# Computed interface changes in a nanobody against a YgjP-like metallopeptidase domain

A histidine in the target's HExxH motif, the zinc-binding signature of many metallopeptidases, marks the centre of this site. The target is the YgjP-like metallopeptidase domain-containing protein, and the binder is a nanobody. Every structure and every outcome below came from a structure prediction model; none was measured in a laboratory.

Target sequence: MKKSATPDWEPLEETVPFDLFKAEVQAWAQRLEVTPHEIHLRPMKRKWASCSSRGRLTFDTELLRQPAEFRREVIVHELLHLKVPNHGPLFKALLRAYLASDS

Starting nanobody sequence: QVQLVESGGGSVQAGGSLRLSCAASGNFDILDSMGWFRQAPGKEREGVAALYTVSGTTYYADSVKGRFTVSLDNAKNTVYLQMNSLKPEDTALYYCAAATDLLKIAQLRAEDYEYWGQGTQVTVSA

Predicted complex (target, then binder):
């Protein structure tokens, strides 16, 4: 059995940005030496991302339409919470260091 | 706790320039975003420009792109709004605002900003 006769794609495809986004998250996770339990993309009303206590990361689908620099900041910010729980001066110093080294 | 104090407002003729300043005092290190909003008479408050304090990523309302520049001086805990090529429609009360968690902020949406200054008036004459 094989290929369907019905096209399964549309000109307004979000699948490619979705797959690329997940690959970007995984690449950053490896670089930060953290291991998120799960990575999800879902519509969110009042946040760009959230992290459960068990390491499930959820990102807003709207993030896929933001500038790449901002998307990178959100990804690194969320992953860094797995490494540095307090959002204080150390957190911000590390965030700046990781984002600067990538440019 | 953070306090925001704006300055630099005033009157100018169309085509002129002004620079607004917003000094933050208190626990500046907790802020992820600072920005500028404005409210013209009879209108709702609207976002003008904002930045994220770590990456330096900036966002501008379409009506001010190319004319306004938001910037941050980390040493002084001060955000600036350089306003060039001013138009009468830029006349408004300009507010500085700040937020603690970038993960909870939509671009230029006032509801997501937690700290607010008292505002500084900008008046642009035709």
């Amino acid at each position: 059995m094989k290929k369907s006769a019905t096209p399964d794609w549309e000109p307004l495809e979000e699948t490619v940005p979705f797959d690329l986004f997940k690959a970007e998250v995984q690449a950053w996770a490896q670089r930060l030496e953290v291991t998120p339990h799960e990575i999800h993309l879902r519509p969110m009303k009042r946040k760009w991302a959230s992290c459960s206590s068990r390491g499930r990361l959820t990102f807003d689908t709207e993030l896929l339409r933001q500038p790449a620099e901002f998307r990178r900041e959100v990804i690194v910010h969320e992953l860094l919470h797995l490494k540095v729980p307090n959002h204080g001066p150390l957190f911000k110093a590390l965030l700046r260091a990781y984002l600067a080294s990538d440019s | 706790q953070v306090q925001l104090v704006e300055s630099g407002g005033g009157s100018v003729q169309a085509g002129g320039s002004l620079r607004l300043s917003c000094a933050a005092s208190g626990n500046f290190d907790i802020l992820d975003s600072m920005g500028w909003f404005r409210q013209a008479p009879g209108k709702e408050r609207e976002g003008v420009a904002a930045l994220y304090t770590v990456s330096g990523t900036t966002y501008y309302a379409d009506s001010v792109k190319g004319r306004f520049t938001v910037s941050l001086d980390n040493a002084k805990n001060t955000v600036y709004l350089q306003m060039n090529s001013l138009k009468p429609e830029d006349t408004a009360l300009y507010y500085c605002a700040a937020a603690t968690d970038l993960l909870k902020i939509a671009q230029l949406r006032a509801e997501d900003y937690e700290y607010w200054g008292q505002g500084t008036q900008v008046t642009v004459s035709a």

Numbering is sequential along each chain. The histidine is target H77. Beside it lie a greasy helical patch (F70, V74), an acidic residue (E73), a basic loop (K45, R46 and K47, followed by W48) and a second edge formed by H87, G88, P89 and K92. In the starting nanobody, CDR1 faced that second edge, CDR2 lay over F70 and E73, and CDR3 reached H77 and W48. Each mutant was compared with the working design, meaning the best design so far.

## 1. S55N and T100D

The mutant carrying S55N in CDR2 and T100D in CDR3 was predicted to bind far better than the starting design, and both mutations were carried forward. N55 kept the hydrogen bond to target E73, while D100 stayed at the margin of H87, as T100 had. The binder also shifted on the target: Y52 gained a hydrogen bond to W48, and D101 a salt bridge with K47. That new pairing of opposite charges may have contributed, but the two mutations cannot be separated.

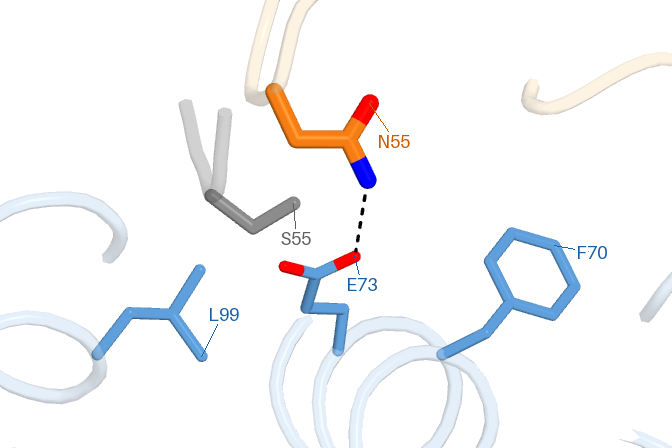
Close-up of S55N near target F70, E73 and L99, with the old side chain gray, the new one orange and the target's residues blue. These views use one predicted model apiece and draw its polar contacts as dashes; a bond that most other predictions lack is treated as absent in the text.

## 2. I30L and Y52I

With I30L in CDR1 and Y52I in CDR2, the mutant ranked far lower than the working design in the predictions and was dropped. I30 had made a backbone hydrogen bond to H87 and rested against it; Y52 had bonded to W48 and covered F70. The model found no reliable placement for the mutant. One likely factor is that isoleucine has no hydroxyl with which to replace tyrosine's polar contact.

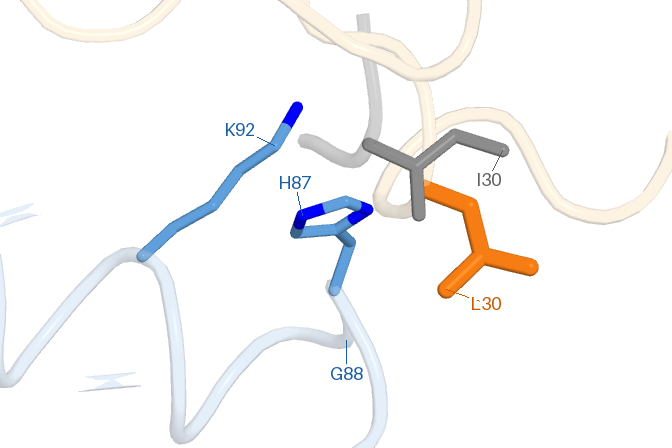
Close-up of I30L with target H87, G88 and K92.

## 3. Y52H, D101K and L102I

The predicted effect of combining Y52H, D101K and L102I was strongly negative, so the working design stood. Before the change, Y52 contacted W48 and F70, D101 formed salt bridges with R46 and K47, and L102 paired backbone to backbone with W48 while covering V74 and H77. No dependable pose emerged afterwards. K101 would have put a positive charge beside a basic loop, a plausible source of repulsion, though the other two mutations may also have mattered.

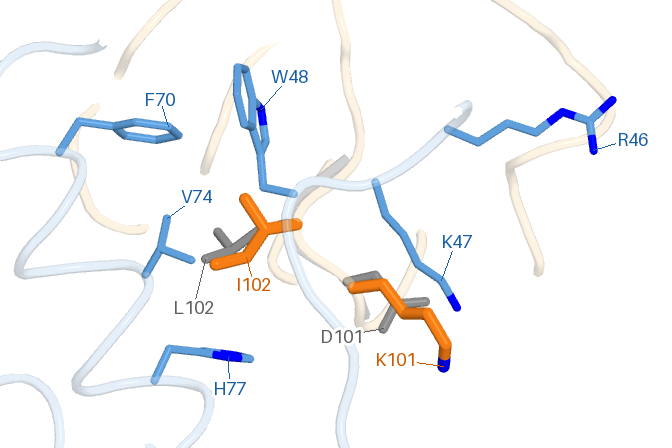
Close-up of L102I and D101K near target R46, K47, W48, F70, V74 and H77.

## 4. L102Q and D112T

L102Q and D112T, both in CDR3, together scored far below the working design and were not kept. Q102 preserved the backbone pairing with W48 and the contact with H77, but lost V74. T112 still touched R46, without the salt bridge or backbone hydrogen bond that D112 had supplied. Polar glutamine probably suited the greasy V74 surface less well than leucine, and threonine has no charge to offer R46.

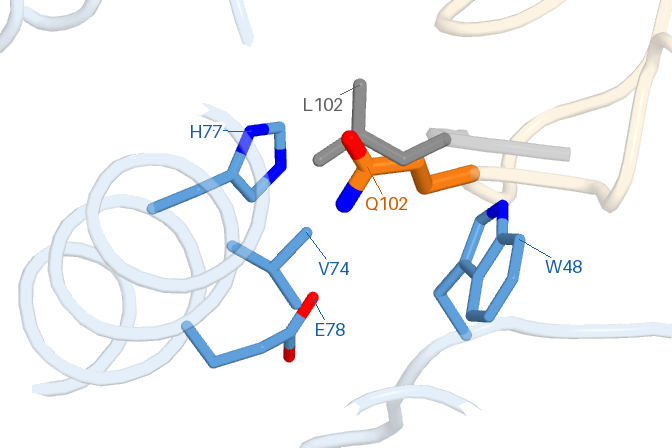
Close-up of L102Q with target W48, V74, H77 and E78.

## 5. D29Y, T57R and L103V

The mutant with D29Y in CDR1, T57R in CDR2 and L103V in CDR3 was predicted to bind better than the working design, and all three mutations were carried forward. Y29 lay against G88 and P89, although the backbone hydrogen bond from position 29 to K92 was lost. R57, where threonine had made no steady contact, reached W9 and F70 and formed a salt bridge with E73. V103 kept its contact with R46. The larger side chains at 29 and 57 may have helped by covering more surface, but no single mutation can claim the gain.

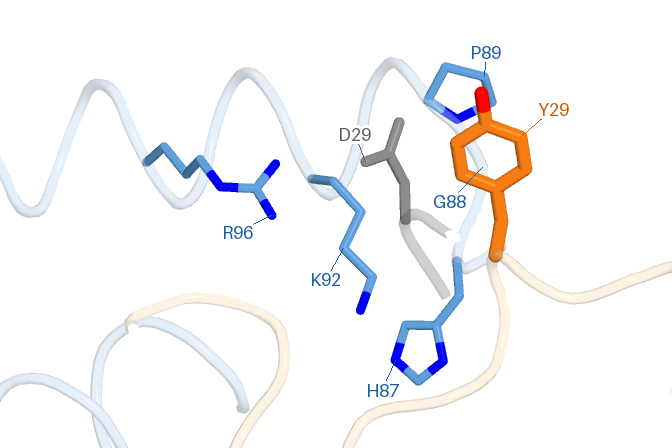
Close-up of D29Y near target H87, G88, P89, K92 and R96.

## 6. I30Y and L102D

I30Y and L102D, tried together, were predicted to be severely harmful, and the working design was unchanged. I30 had contacted H87 through both its backbone and its side chain; L102 had covered V74 and H77 and paired with W48. The prediction gave no trustworthy pose for the mutant. Placing a charged aspartate against nonpolar V74 is a likely part of the problem, but I30Y may have contributed.

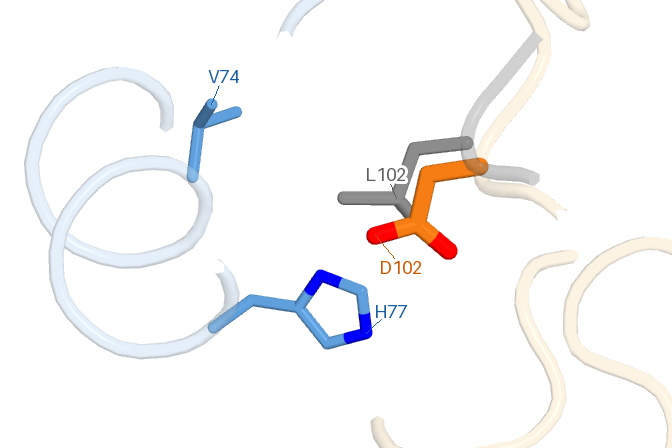
Close-up of L102D with target V74 and H77.

## 7. N55S and E114D

This mutant, which returned position 55 to serine and added E114D in CDR3, ranked higher than the working design in the predictions; both mutations were carried forward. S55 retained the hydrogen bond to E73 but not the closer packing of N55. D114 retained the salt bridge with R46. Elsewhere, V54 gained contacts with K92 and R96, while Y52 lost W9 and R57 lost its salt bridge with E73. These mixed changes do not clearly explain the improvement.

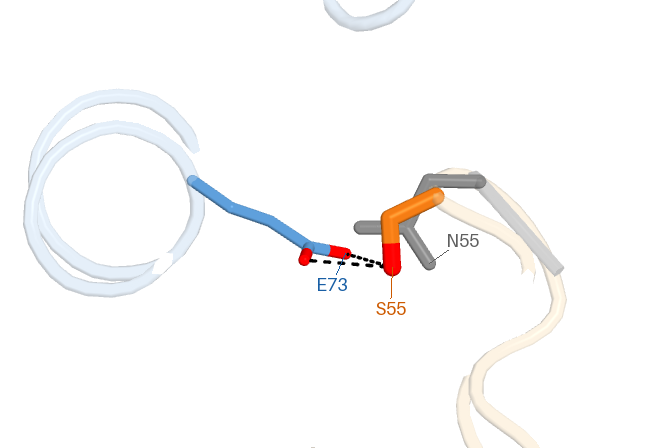
Close-up of N55S beside target E73.

## 8. L31I and D100T

L31I in CDR1 and D100T in CDR3 left the predicted result about level with the working design, so neither was adopted. I31 made the same backbone hydrogen bond to K92 as L31, and T100, like D100, only skirted H87. Y29 picked up a backbone hydrogen bond to H87 while I30 lost its own. The similar size and greasiness of leucine and isoleucine fit this neutral outcome.

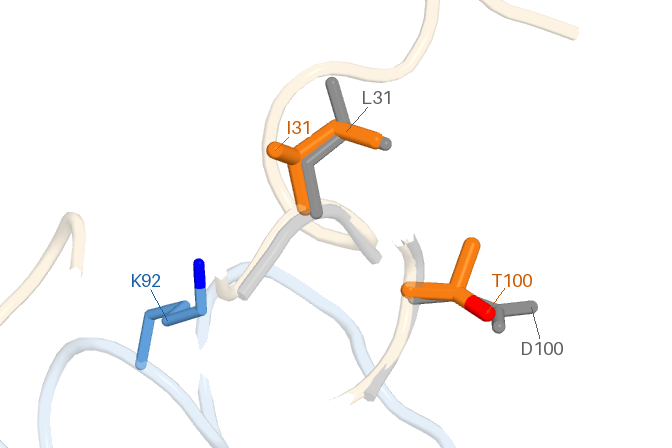
Close-up of L31I and D100T with target K92.

## 9. Y52G and R57P

Replacing two CDR2 residues, through Y52G and R57P, gave a mutant predicted to bind worse than the working design, which was retained. G52 had no steady contact with the target, whereas Y52 had bonded to W48 and covered F70. P57 still met F70 but no longer W9. Glycine has no side chain to fill the space left by tyrosine, a probable contributor to the loss.

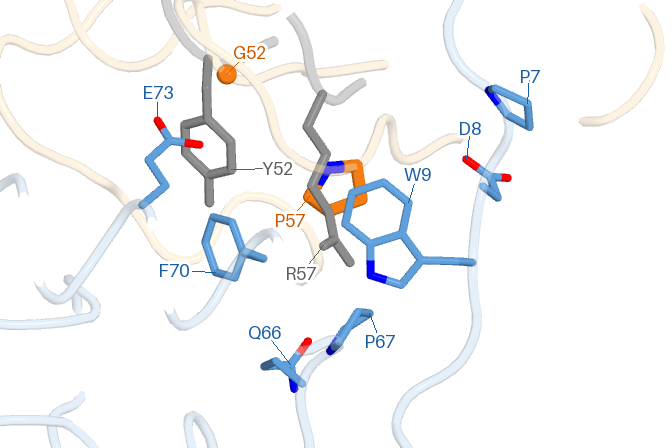
Close-up of R57P and Y52G near target P7, D8, W9, Q66, P67, F70 and E73.

## 10. Y29D and D32K

The CDR1 pair Y29D and D32K scored below the working design in the predictions and was set aside. D29 still touched G88 and P89 but lost the backbone hydrogen bond to K92 that Y29 had regained. D32 had hydrogen-bonded to H77 and H87 and formed a salt bridge with K92. K32 instead touched H77, H87 and F91 and bonded to the backbone of H87. Exchanging an acid for a base near K92 probably cost favourable charge pairing.

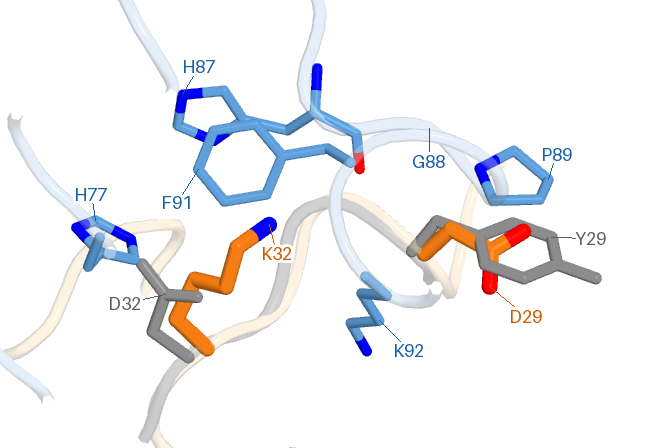
Close-up of Y29D and D32K with target H77, H87, G88, P89, F91 and K92.

## 11. Y29A and D32E

Y29A and D32E, again both in CDR1, were predicted to be harmless together: the mutant was level with the working design and was not adopted. A29 kept the contacts with G88 and P89 and the backbone hydrogen bond to K92. E32 kept hydrogen bonds to H77 and H87, though its salt bridge with K92 was gone. Preserving the acidic character at 32 may have limited the damage.

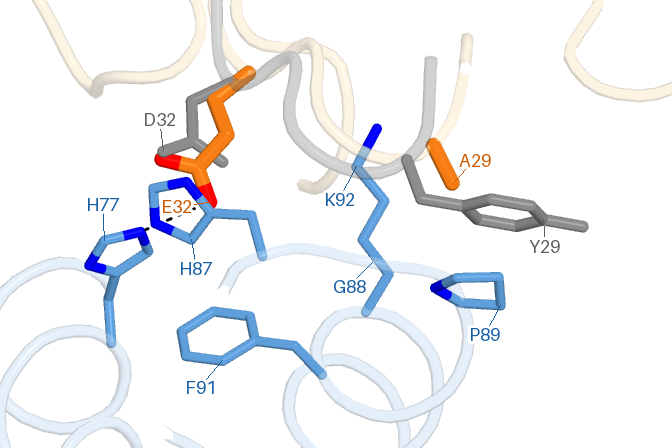
Close-up of D32E and Y29A near target H77, H87, G88, P89, F91 and K92.

## 12. Y29R and L102P

With Y29R and L102P, the mutant was predicted to bind far worse, and the working design stayed in place. R29 made only marginal contact with H87 and G88, losing P89 and the backbone bond to K92. P102 retained the backbone pairing with W48 and the contact with H77, but not V74. The salt bridge from D32 to K92 also disappeared. An added positive charge near K92 may have been unfavourable, but L102P confounds that reading.

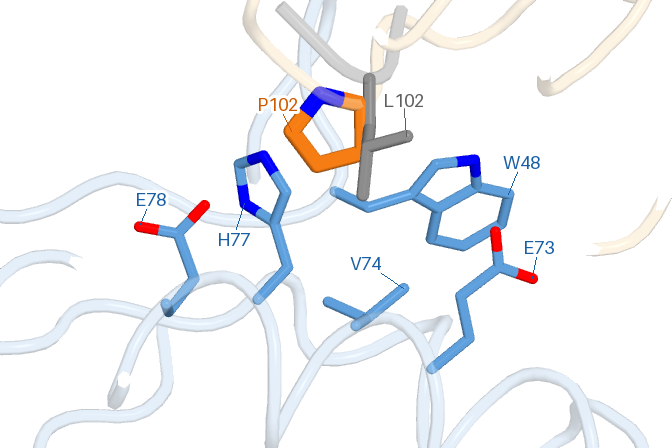
Close-up of L102P with target W48, E73, V74, H77 and E78.

## 13. Y29F and Y59N

Y29F in CDR1 and Y59N in CDR2 produced no meaningful predicted change, and the working design was kept. F29 reproduced every contact of Y29: G88, P89 and the backbone hydrogen bond to K92. Position 59 had no steady target contact with either residue. The result suggests that the tyrosine hydroxyl at 29 adds little.

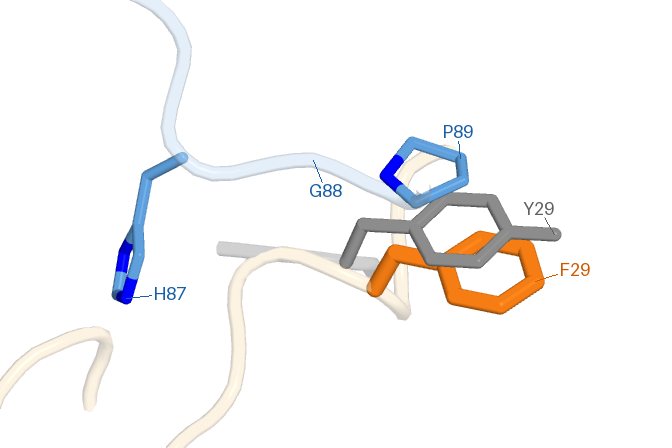
Close-up of Y29F beside target H87, G88 and P89.

## 14. L31V and R57Y

L31V and R57Y together ranked about equal to the working design in the predictions, so neither was carried forward. V31 kept the backbone hydrogen bond to K92. Y57 traded R57's contact with W9 for contact and a hydrogen bond with E69, while still covering F70. Y52 and I105 both moved into contact with W9. Tyrosine's large aromatic side chain probably compensated for the loss of arginine.

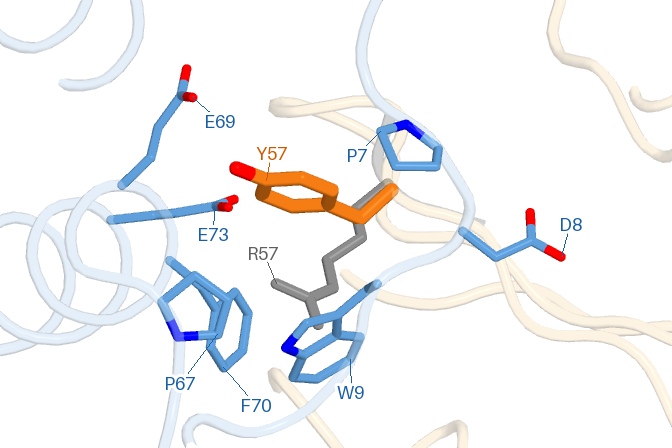
Close-up of R57Y with target P7, D8, W9, P67, E69, F70 and E73.

## 15. R57T and L102D

The predicted effect of R57T with L102D was sharply negative, and both mutations were rejected. T57 scarcely reached E73, giving up W9 and F70. D102 kept the W48 backbone pairing and even added a hydrogen bond to H77, yet lost V74. D101 and V103 also lost their contacts with R46. The extra bond evidently did not offset the other changes; a charged group probably fits poorly beside V74.

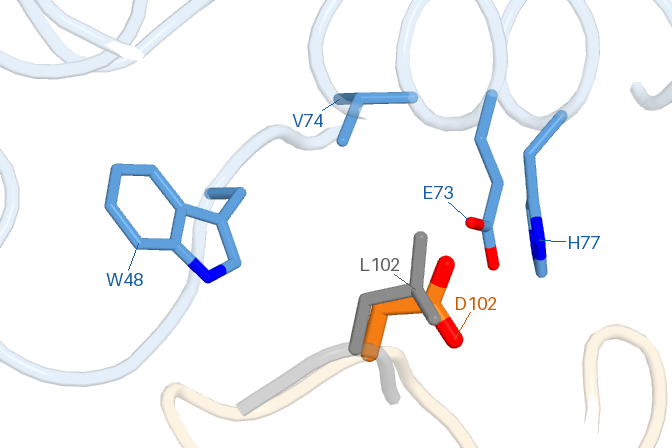
Close-up of L102D near target W48, E73, V74 and H77.

## 16. D101K, K104R and D112E

Three CDR3 mutations, D101K, K104R and D112E, gave a mutant that scored far below the working design in the predictions and was discarded. K101 touched K47 but lost the salt bridges with R46 and K47. R104 kept its salt bridge with D60 but lost the backbone pairing with R46, and E112 lost its backbone hydrogen bond to R46. Reversing the charge at 101 beside two basic residues is the plainest likely cause, though not an isolated one.

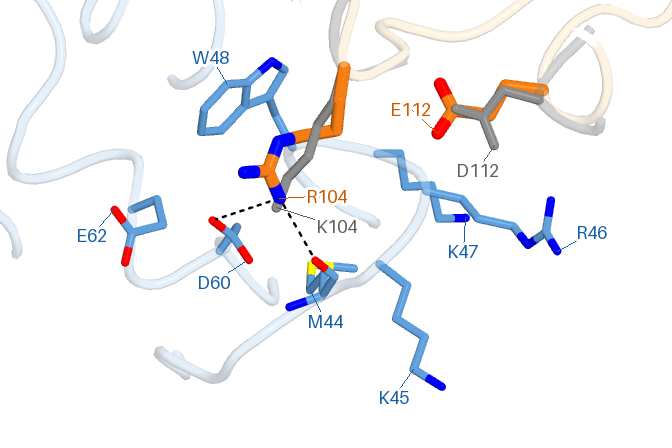
Close-up of K104R and D112E with target M44, K45, R46, K47, W48, D60 and E62.

## 17. D100E and V103N

D100E and V103N were predicted to be harmful together, and the working design was retained. E100 remained at the edge of H87, much as D100 had been. N103 had only loose contact with R46, K47 and W48, in place of V103's firmer contact with R46. D101 also lost its contact and salt bridge with R46. Asparagine's greater polarity may have weakened the packing at 103.

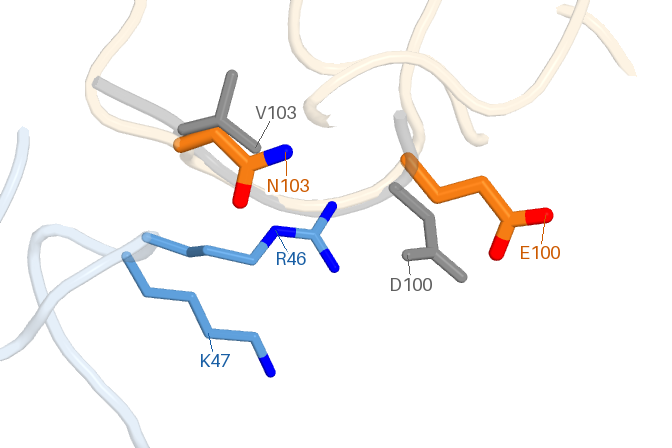
Close-up of V103N and D100E beside target R46 and K47.

## 18. Y29H and S55K

Y29H in CDR1 and S55K in CDR2 gave a mutant predicted to bind far worse than the working design, which again stood. Y29 had covered G88 and P89, and S55 had hydrogen-bonded to E73. The model offered no reliable pose with the replacements. Lysine could in principle pair with acidic E73, so simple charge does not explain the result, and the contacts do not show which mutation was responsible.

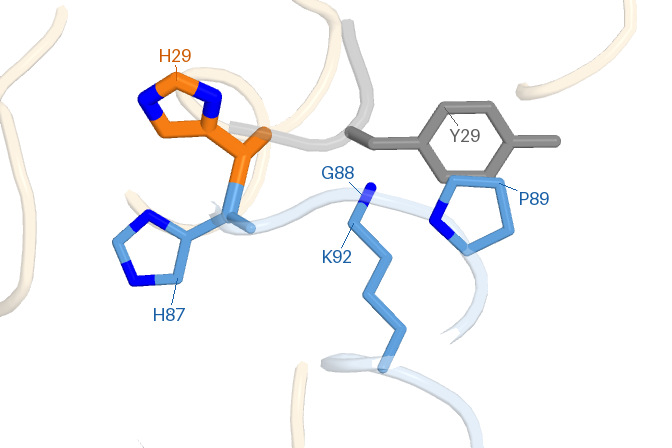
Close-up of Y29H with target H87, G88, P89 and K92.

## The final design

The best design overall was the one reached with N55S and E114D. Relative to the start it carries D29Y, T57R, T100D, L103V and E114D, with S55 restored, and it was predicted to bind far better.

Final nanobody sequence: QVQLVESGGGSVQAGGSLRLSCAASGNFYILDSMGWFRQAPGKEREGVAALYTVSGRTYYADSVKGRFTVSLDNAKNTVYLQMNSLKPEDTALYYCAAADDLVKIAQLRAEDYDYWGQGTQVTVSA

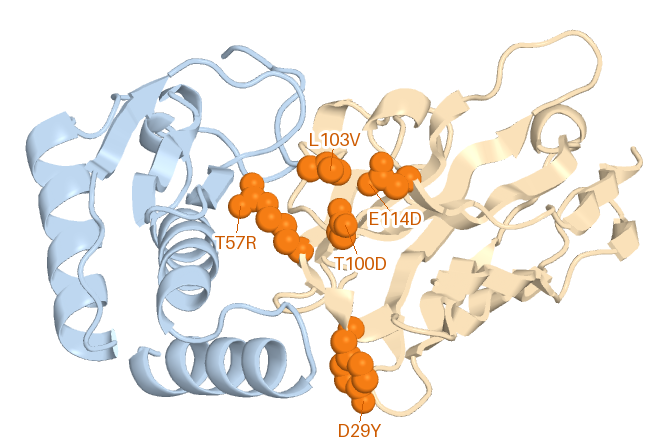
The whole final complex, with the target pale blue, the binder pale orange and the side chains that differ from the start shown as orange spheres.

## What this target wants from a binder

The predictions favor a greasy leucine at binder position 102, set against V74 and H77. Isoleucine, glutamine, proline and aspartate there all appeared in mutants that fared far worse, although always with other mutations. Tyrosine is favored at 52, where it serves both W48 and F70; isoleucine, histidine and glycine all accompanied losses.

The target's basic loop favors acids. D101 faces R46 and K47, and both mutants with lysine there did far worse. D112 and D114 also meet R46; at 114 either acid kept the salt bridge. Near H77, H87 and K92, position 32 favors an acid, with glutamate tolerated and lysine linked to a loss. K104 complements D60 on the target.

Some positions are more forgiving. Position 29 accepted tyrosine, phenylalanine or alanine, while aspartate, arginine and histidine came with losses. Position 57 favors a large side chain that covers F70, either arginine or tyrosine. Position 31 accepted isoleucine or valine, and position 55 worked with serine or asparagine, both able to hydrogen-bond to E73. Position 30 is best left as isoleucine, since leucine and tyrosine both coincided with lost poses.

The main things to avoid are positive charge facing the basic loop and polar or charged groups against V74. Because the mutations were tested in groups, these remain predicted tendencies, not isolated effects.